Student: The target is a bacterial isochorismatase family protein.

Target sequence: MSTPLWFAVVANRVSRHAHARLDGHLRERGVRRLAICGVMSEMCVAAARGALARGYGVVLPHTAHATYCVPAGPGPSRAVPAALAARVAEWPLGDDVEVVADPDAVPFRPR

Starting binder: LLFDLSGLDFKDLSAGAAAIIALDEPDDDPDDPDDDDDDDEEFEQFAEQFMDGIESAARETGNEELYEALRRLLEDALQDARGD

A model of the two together, with the target as the first chain:
């Protein structure tokens, strides 16, 4: 079996993972496109930004990330339901990331 | 592929966990046998650990669709790697 898949757990608050080490492994194997998924949506977006900065193409399946309800904040800030928070997290990626509808739309084959 | 899961506990995480999945077929050096044999086991071990952590997060977020989407994504990735 070829090894087209590389996984990393990104947990910003407790992570001691060497992201540079993962980047080296991916480059050594010729990988240039990534799909990113998981919890929280905000962390997936942060990972996507990091991958873009390193020159990767990024695909983000909309149904493969989620986050928690955002509680009411300072001033007139209202709580944000989880589904809306997840959508708001991904939309600023604009044209930089390919946000696809679901896992069925992920292009696992190179073009 | 190296993962350092030291100090990581999905049951206690408030920050969550994310997976990064390669979409390209690797351009491997065919003369490096040590890397070839370990990658399938690492993928399956990682996928199992990741899905265990996500089960709790999916329950806490109330998003049952998340668990199924991630499971399908990992299954699709595995099928693509096998060439099916």
């Amino acid at each position: 079996m070829s090894t087209p898949l590389w996984f990393a757990v990104v947990a910003n608050r407790v992570s001691r993972h060497a992201h540079a080490r993962l980047d080296g492994h991916l480059r050594e194997r010729g990988v240039r496109r990534l799909a990113i998924c998981g919890v929280m949506s905000e962390m997936c977006v942060a990972a996507a930004r990091g991958a873009l900065a390193r020159g990767y193409g990024v695909v983000l399946p909309h149904t493969a990330h989620a986050t928690y309800c955002v509680p009411a904040g300072p001033g007139p800030s209202r709580a944000v339901p989880a589904a809306l928070a997840a959508r708001v997290a991904e939309w600023p990626l604009g044209d930089d990331v390919e946000v696809v509808a679901d896992p069925d739309a992920v292009p696992f084959r190179p073009r | 592929l190296l993962f350092d899961l030291s100090g990581l506990d999905f049951k206690d995480l408030s920050a969550g966990a994310a997976a990064i999945i390669a979409l390209d077929e690797p351009d491997d050096d065919p003369d490096d046998p040590d890397d070839d044999d370990d990658d399938d086991e690492e993928f399956e071990q990682f996928a199992e650990q990741f899905m265990d952590g996500i089960e709790s997060a999916a329950r806490e977020t109330g998003n049952e669709e998340l668990y199924e989407a991630l499971r399908r994504l990992l299954e699709d990735a595995l099928q693509d790697a096998r060439g099916d």

Tutor: All structures and mutation effects here come from computational prediction, not measurement.

Student: What does methionine do in place of Thr61, in the binder's first helix?

Tutor: The starting binder has no reliable pose, so Thr61's contacts are unknown. The mutation is predicted to boost binding, and this design becomes the incumbent, the best so far and the base for further mutations. Met61 rests against target Val39, Ala66, Thr67 and Tyr68. Its long, flexible, nonpolar side chain probably fills a patch that threonine cannot.

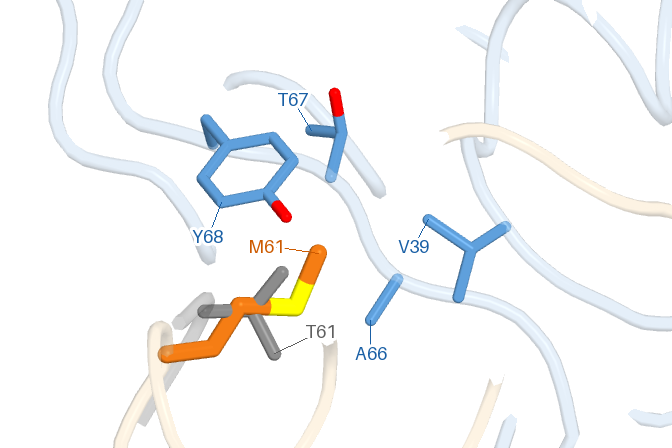
Methionine in place of Thr61 beside target Val39, Ala66, Thr67 and Tyr68, with the old side chain gray, the new one orange and the target blue. Only one of the repeated predictions is pictured each time, with dashes for its possible hydrogen bonds; the text counts only contacts that most of the models share.

Student: What about leucine in place of the binder's Phe10?

Tutor: That loop phenylalanine lies against target Met43 and Ala46. Predicted binding hardly changes, so the incumbent stays. Leu10 finds no steady partner and binder Phe3 leaves target Leu22, suggesting that these contacts contribute little.

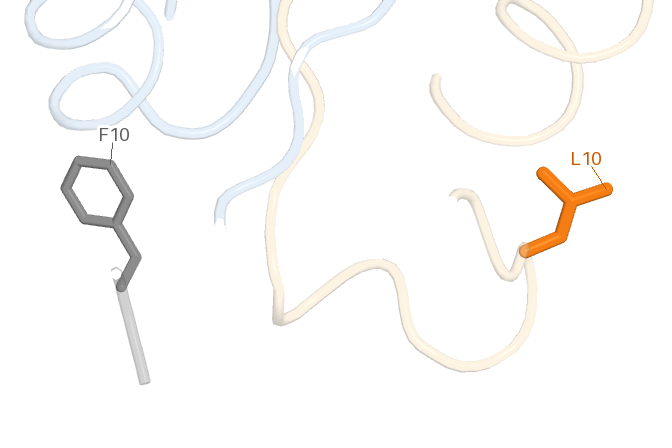
Leucine in place of Phe10, with the old binder overlaid on the new pose.

Student: And tyrosine in place of Phe43, in the first helix?

Tutor: Binder Phe43 touches target Phe7. The design is expected to bind about as well and is not kept. Tyrosine retains that contact and reaches target Leu5, while binder Phe3 again loses target Leu22. Either aromatic ring seems to serve.

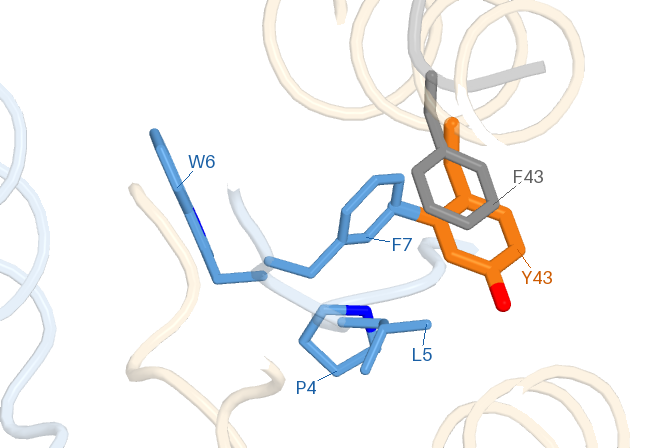
Tyrosine in place of Phe43, with target Pro4, Leu5, Trp6 and Phe7.

Student: Suppose the binder has leucine in place of Phe3, glycine in place of Ala17, arginine in place of Ile21 and lysine in place of Arg72.

Tutor: Phe3 touches target Ala8, His19 and Leu22. In the binder's strand, Ala17 and Ile21 form backbone hydrogen bonds with target Val39 and Ala35, respectively. Arg72, in the second helix, makes a salt bridge with target Asp104.

Together the mutations are predicted to diminish binding greatly, and they are dropped. No dependable pose remains. Glycine may loosen the strand, and arginine may bring charge onto a nonpolar surface, but no single mutation can be blamed.

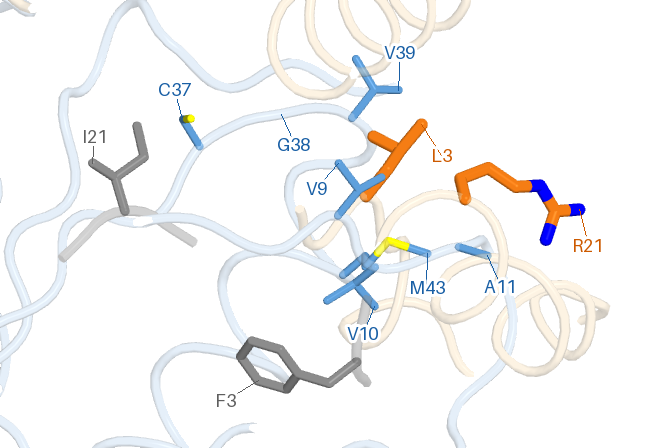
Leucine in place of Phe3 and arginine in place of Ile21, overlaid on the earlier pose near target residues including Val9, Cys37 and Val39.

Student: How does threonine fare in place of Leu5?

Tutor: This binder loop leucine contacts target Ala47. Modelled binding stays level, and the incumbent stands. Thr5 has no lasting contact, binder Phe3 trades target Leu22 for Phe7, and binder Leu8 meets target Val9. The loop may compensate by rearranging.

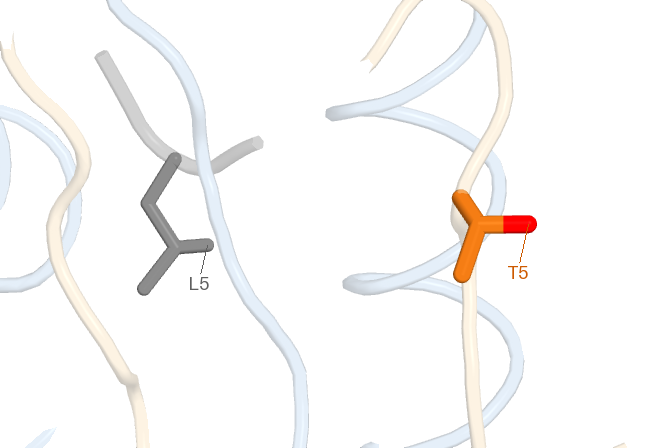
Threonine in place of Leu5, with the old binder overlaid on the new pose.

Student: What about glutamine in place of Gly16, tryptophan in place of Asp24, methionine in place of Asp39 and valine in place of Leu73?

Tutor: Binder Gly16 grazes the target around Val10 and Met40, and binder Asp39 grazes target Pro4. The binder's Asp24 hydrogen-bonds to the backbone of target Arg32 and Arg33 and pairs with the latter's charge. Leu73, in the binder's second helix, nestles against target Cys37, Pro103, Val106 and Phe108.

Predicted binding diminishes sharply, so the incumbent remains. The variant cannot be placed reliably. Losing aspartate's polar anchor or shortening the leucine could be responsible, though neither is tested alone.

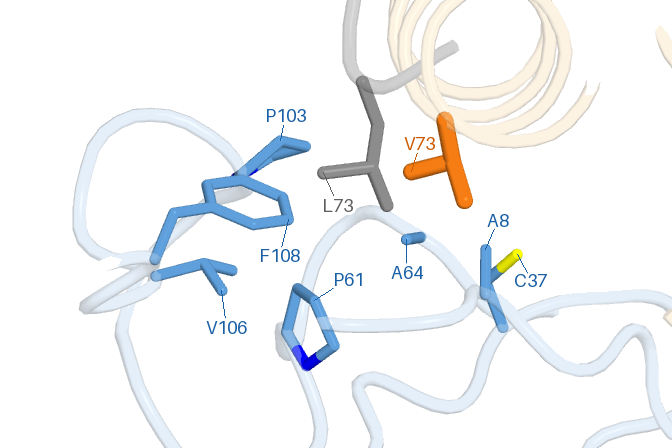
Valine in place of Leu73, among target residues including Cys37, Pro103, Val106 and Phe108.

Student: And leucine in place of Asp29?

Tutor: Asp29, in a binder loop, only brushes target Arg29. The prediction is for much the same binding, and leucine is not adopted. It brushes that arginine too, but the pose shifts. Binder Glu25 gains a salt bridge to target Arg29, binder Ile20 switches backbone partners from target Ala8 to Phe7, and binder Ala18 and Leu23 lose backbone bonds. Gains and losses may cancel.

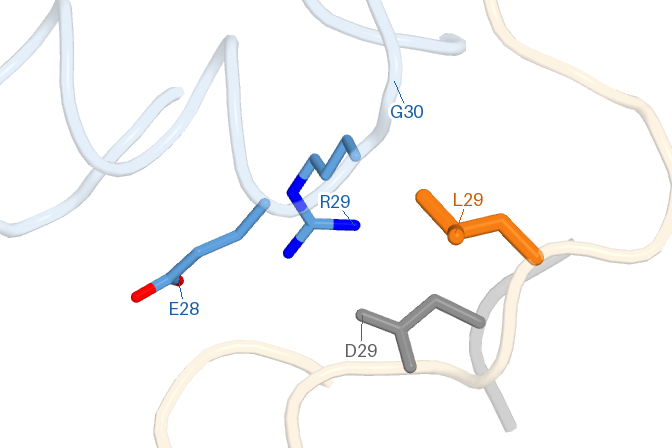
Leucine in place of Asp29 near target Glu28, Arg29 and Gly30, with the old binder overlaid on the new pose.

Student: What happens with tryptophan in place of Phe3?

Tutor: The incumbent's Phe3 sits against target Ala8, His19 and Leu22. With expected binding essentially unchanged, phenylalanine stays. Tryptophan keeps target Ala8 and Leu22, and binder Glu65 picks up target Thr63. A larger ring apparently adds nothing here.

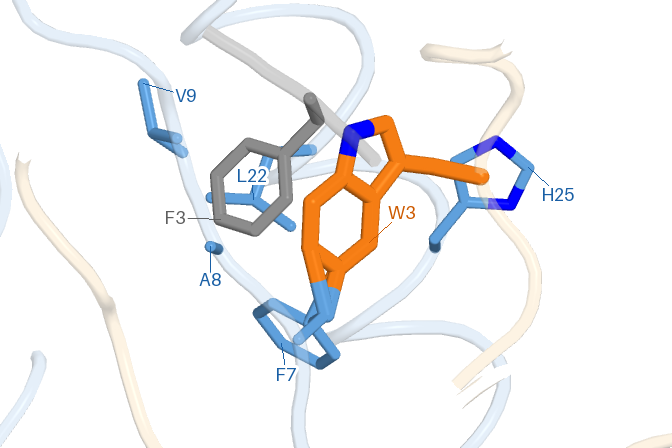
Tryptophan in place of Phe3 near target residues including Ala8 and Leu22, with the old binder overlaid on the new pose.

Student: How about proline in place of Asp28?

Tutor: This binder loop aspartate has no consistent target contact. The mutation is predicted to boost binding and joins Met61 in the incumbent. Proline has no steady partner either, although binder Leu8 gains target Val9. The contacts do not clearly explain the result; proline might stiffen the loop in a useful shape.

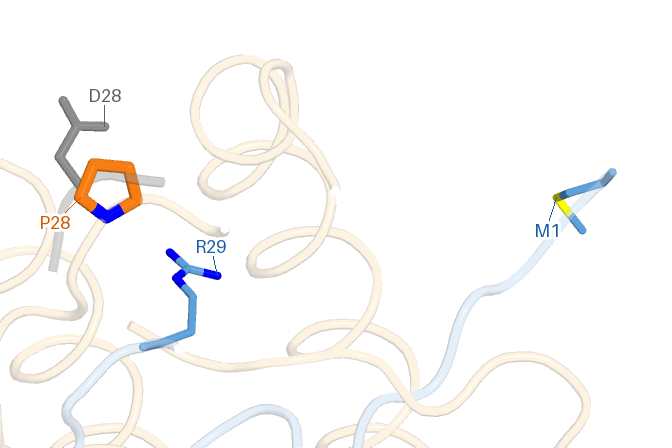
Proline in place of Asp28, with target Met1 and Arg29.

Student: And glutamine in place of Asp84, at the binder's tail?

Tutor: Asp84 has no regular partner on the target. Binding is predicted to hold steady, so the incumbent is retained. Glutamine is equally unattached, which may explain the indifference. The pose shifts, with binder Phe10, Ile20 and Ala81 meeting target Val10, Phe7 and Thr3, respectively.

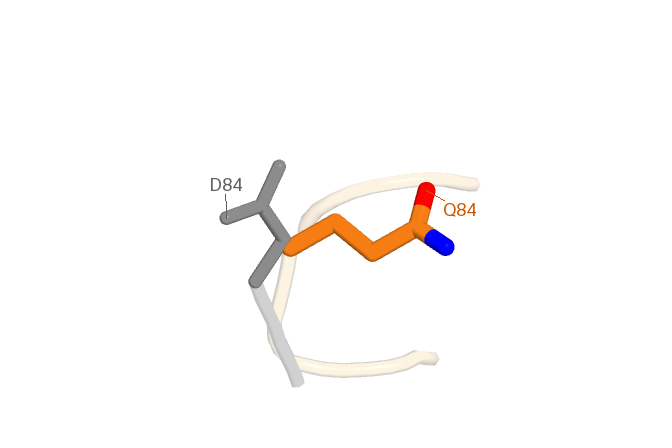
Glutamine in place of the binder's Asp84.

Student: What comes of isoleucine in place of Phe3, leucine in place of Phe46, glutamate in place of Gln49 and asparagine in place of Asp80?

Tutor: In this incumbent, Phe3 touches target His25, Phe46 touches target Ala8, and Gln49 has no stable contact. Binder Asp80 lies against target Phe108 and Arg109, making a salt bridge and a backbone hydrogen bond with the arginine.

The set leaves computed binding about where it was and is not carried forward. In a shifted pose, Ile3 and Glu49 lack steady partners, Leu46 meets target Phe7, and Asn80 keeps only target Phe108. New contacts from binder Pro26 and Ala81 to target Trp6 may offset the losses.

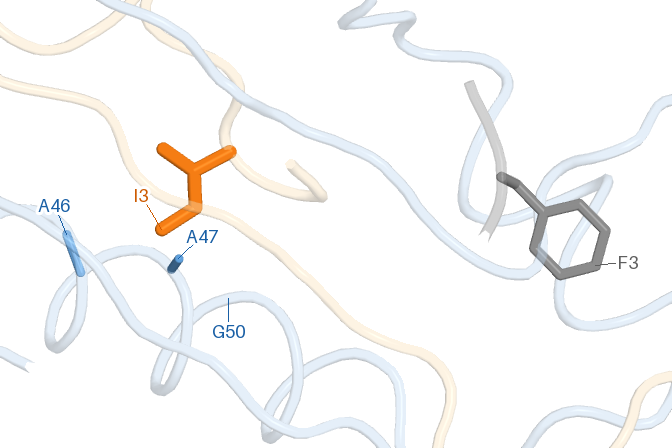
Isoleucine in place of Phe3 near target Ala46, Ala47 and Gly50, with the old binder overlaid on the new pose.

Student: Take phenylalanine in place of Asp4, tryptophan in place of Phe10, glutamine in place of Asp35 and threonine in place of Leu66. What then?

Tutor: In the binder's loops, Asp4 has no steady contact, Phe10 touches target Val9, and Asp35 skims target Arg29. Leu66, in its second helix, covers target Ala64, His65 and Ala66.

This combination is predicted to diminish binding and is discarded. The pose moves, leaving Phe4 unengaged, Trp10 on target Leu5 and Met43, and Gln35 skimming target Arg13 and Arg29. Thr66 loses target Ala64. A small polar residue may suit that helical packing site poorly, but its effect is not isolated.

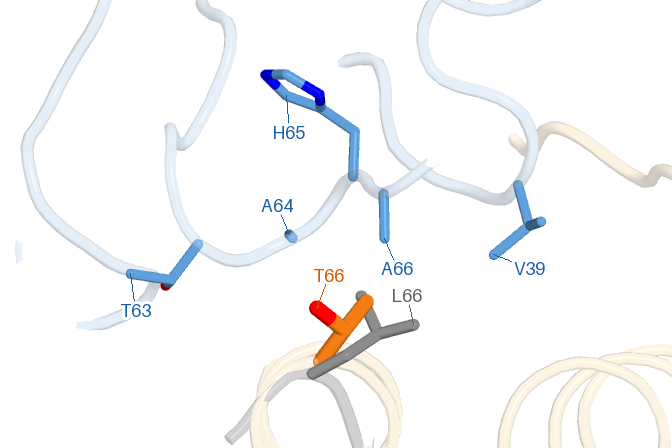
Threonine in place of Leu66, with target Val39, Thr63, Ala64, His65 and Ala66.

Student: What does valine do in place of Asp38?

Tutor: Asp38, in the binder's first helix, makes no persistent contact. No real change in binding is predicted, and aspartate stays. Valine reaches target Asn12 as the pose shifts. Binder Ile20, Ile21 and Phe43 gain contacts while binder Leu8 and Phe10 leave target Val9, plausibly an even trade.

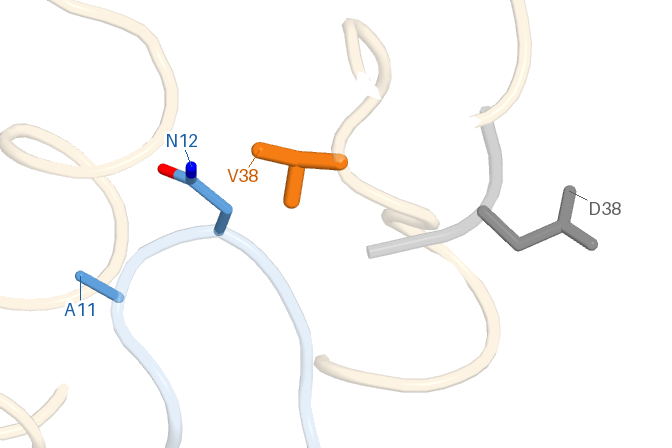
Valine in place of Asp38 near target Ala11 and Asn12, with the old binder overlaid on the new pose.

Student: And alanine in place of Gly16, arginine in place of Asp76, isoleucine in place of Leu78 and asparagine in place of Asp80?

Tutor: Binder Gly16 lightly touches target Asn12, Val39 and Met40. In the binder's second helix, Asp76 contacts target Phe108 but sits near the like charge of target Asp104. Leu78 has no steady partner, and Asp80 holds target Phe108 and Arg109.

A boost in binding is predicted, and all four mutations enter the incumbent. In the shifted pose, Ala16 meets target Pro4 and Met43. Arg76 keeps target Phe108 and hydrogen-bonds to the backbone of target Pro103, Asp104 and Val106. Ile78 remains unengaged, and Asn80 loses target Arg109. Exchanging charge repulsion for hydrogen bonds is a plausible benefit, as is alanine's added packing, but the credit belongs to the group.

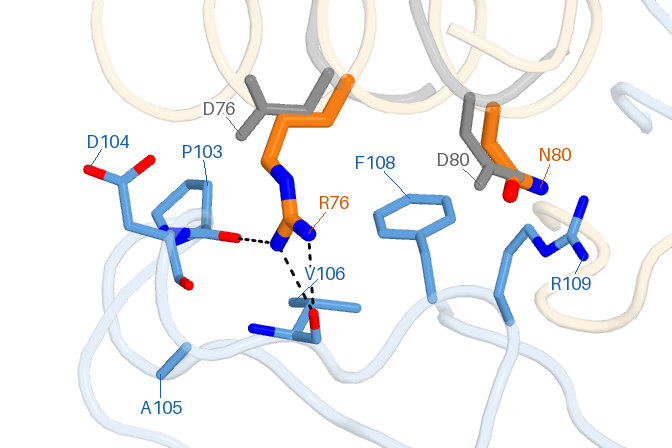
Arginine in place of Asp76 and asparagine in place of Asp80, with target residues including Pro103, Asp104, Val106, Phe108 and Arg109.

Student: How does serine fare in place of Pro26?

Tutor: This binder loop proline rests on target Val10, Ala11 and Arg29. Serine is predicted to diminish binding severely, so proline stays. Ser26 merely grazes target Arg29 and Gly30, and the pose moves. Binder Ala16 loses target Met43, while binder Ile20 and Leu23 lose backbone bonds to target Phe7 and Arg33. The rigid ring probably both supplies packing and keeps the neighbouring strand aligned.

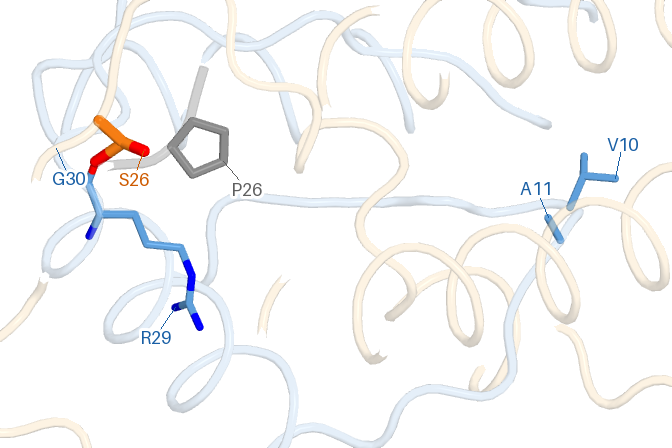
Serine in place of Pro26, with target Val10, Ala11, Arg29 and Gly30.

Student: What about glutamine in place of Leu8?

Tutor: The binder's Leu8 now lies against target Met43. Modelled binding diminishes, and the mutation is left behind. Gln8 holds no steady contact and the pose shifts, likely because a polar amide is a poorer partner for methionine.

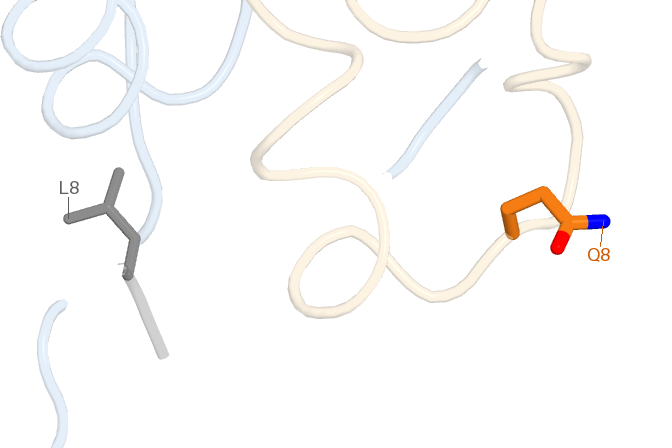
Glutamine in place of Leu8, with the old binder overlaid on the new pose.

Student: And alanine in place of Gly7?

Tutor: Gly7, in the same binder loop, has no settled target contact. Predicted binding is practically unaffected, so the incumbent holds. Alanine has none either, and its methyl group seems simply to be tolerated.

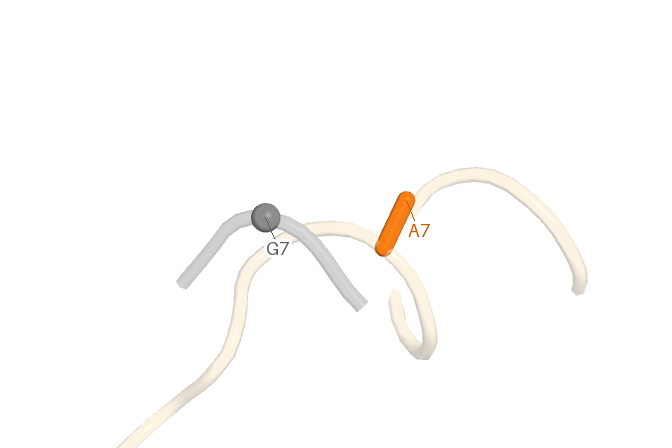
Alanine in place of Gly7, with the old binder overlaid on the new pose.

Student: Which design comes out best overall?

Tutor: The one carrying Ala16, Pro28, Met61, Arg76, Ile78 and Asn80. It is predicted to bind far better than the start, with moderate confidence in the modelled interface.

Its sequence is: LLFDLSGLDFKDLSAAAAAIIALDEPDPDPDDPDDDDDDDEEFEQFAEQFMDGIESAAREMGNEELYEALRRLLERAIQNARGD

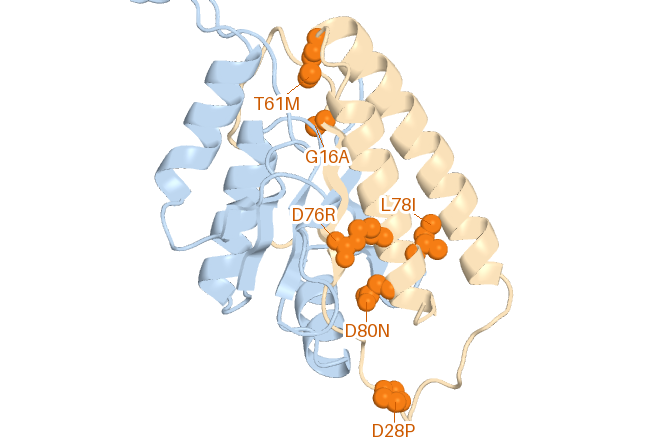
The whole final complex, with the target pale blue, the binder pale orange and side chains that differ from the start as orange spheres.

Student: So what does this target want from a binder?

Tutor: The predictions favor a binder strand, Ala16 to Ala22, that pairs its backbone with target Leu5, Phe7 and Val9 on one side and Ala35, Cys37 and Val39 on the other. Just beyond it, they favor proline at binder positions 26 and 28, and the model has binder Asp24 pairing with target Arg33.

They also favor nonpolar packing, with binder Met61 by target Val39 and Tyr68, binder Leu8 on target Met43, and either aromatic ring tried at binder position 43. In the binder's second helix, they support Leu66 by target Ala64, Leu73 by target Phe108, and a hydrogen-bond donor such as Arg76 near target Asp104, though that evidence comes from grouped mutations.

The clearest things to avoid are serine at binder position 26 and glutamine at position 8. More tentatively, avoid adding glycine or charge within the paired strand, or shrinking the second helix's contacting leucines. The single mutations at binder positions 3, 5, 7, 10, 29, 38 and 84 bring no predicted gain, even when new contacts appear.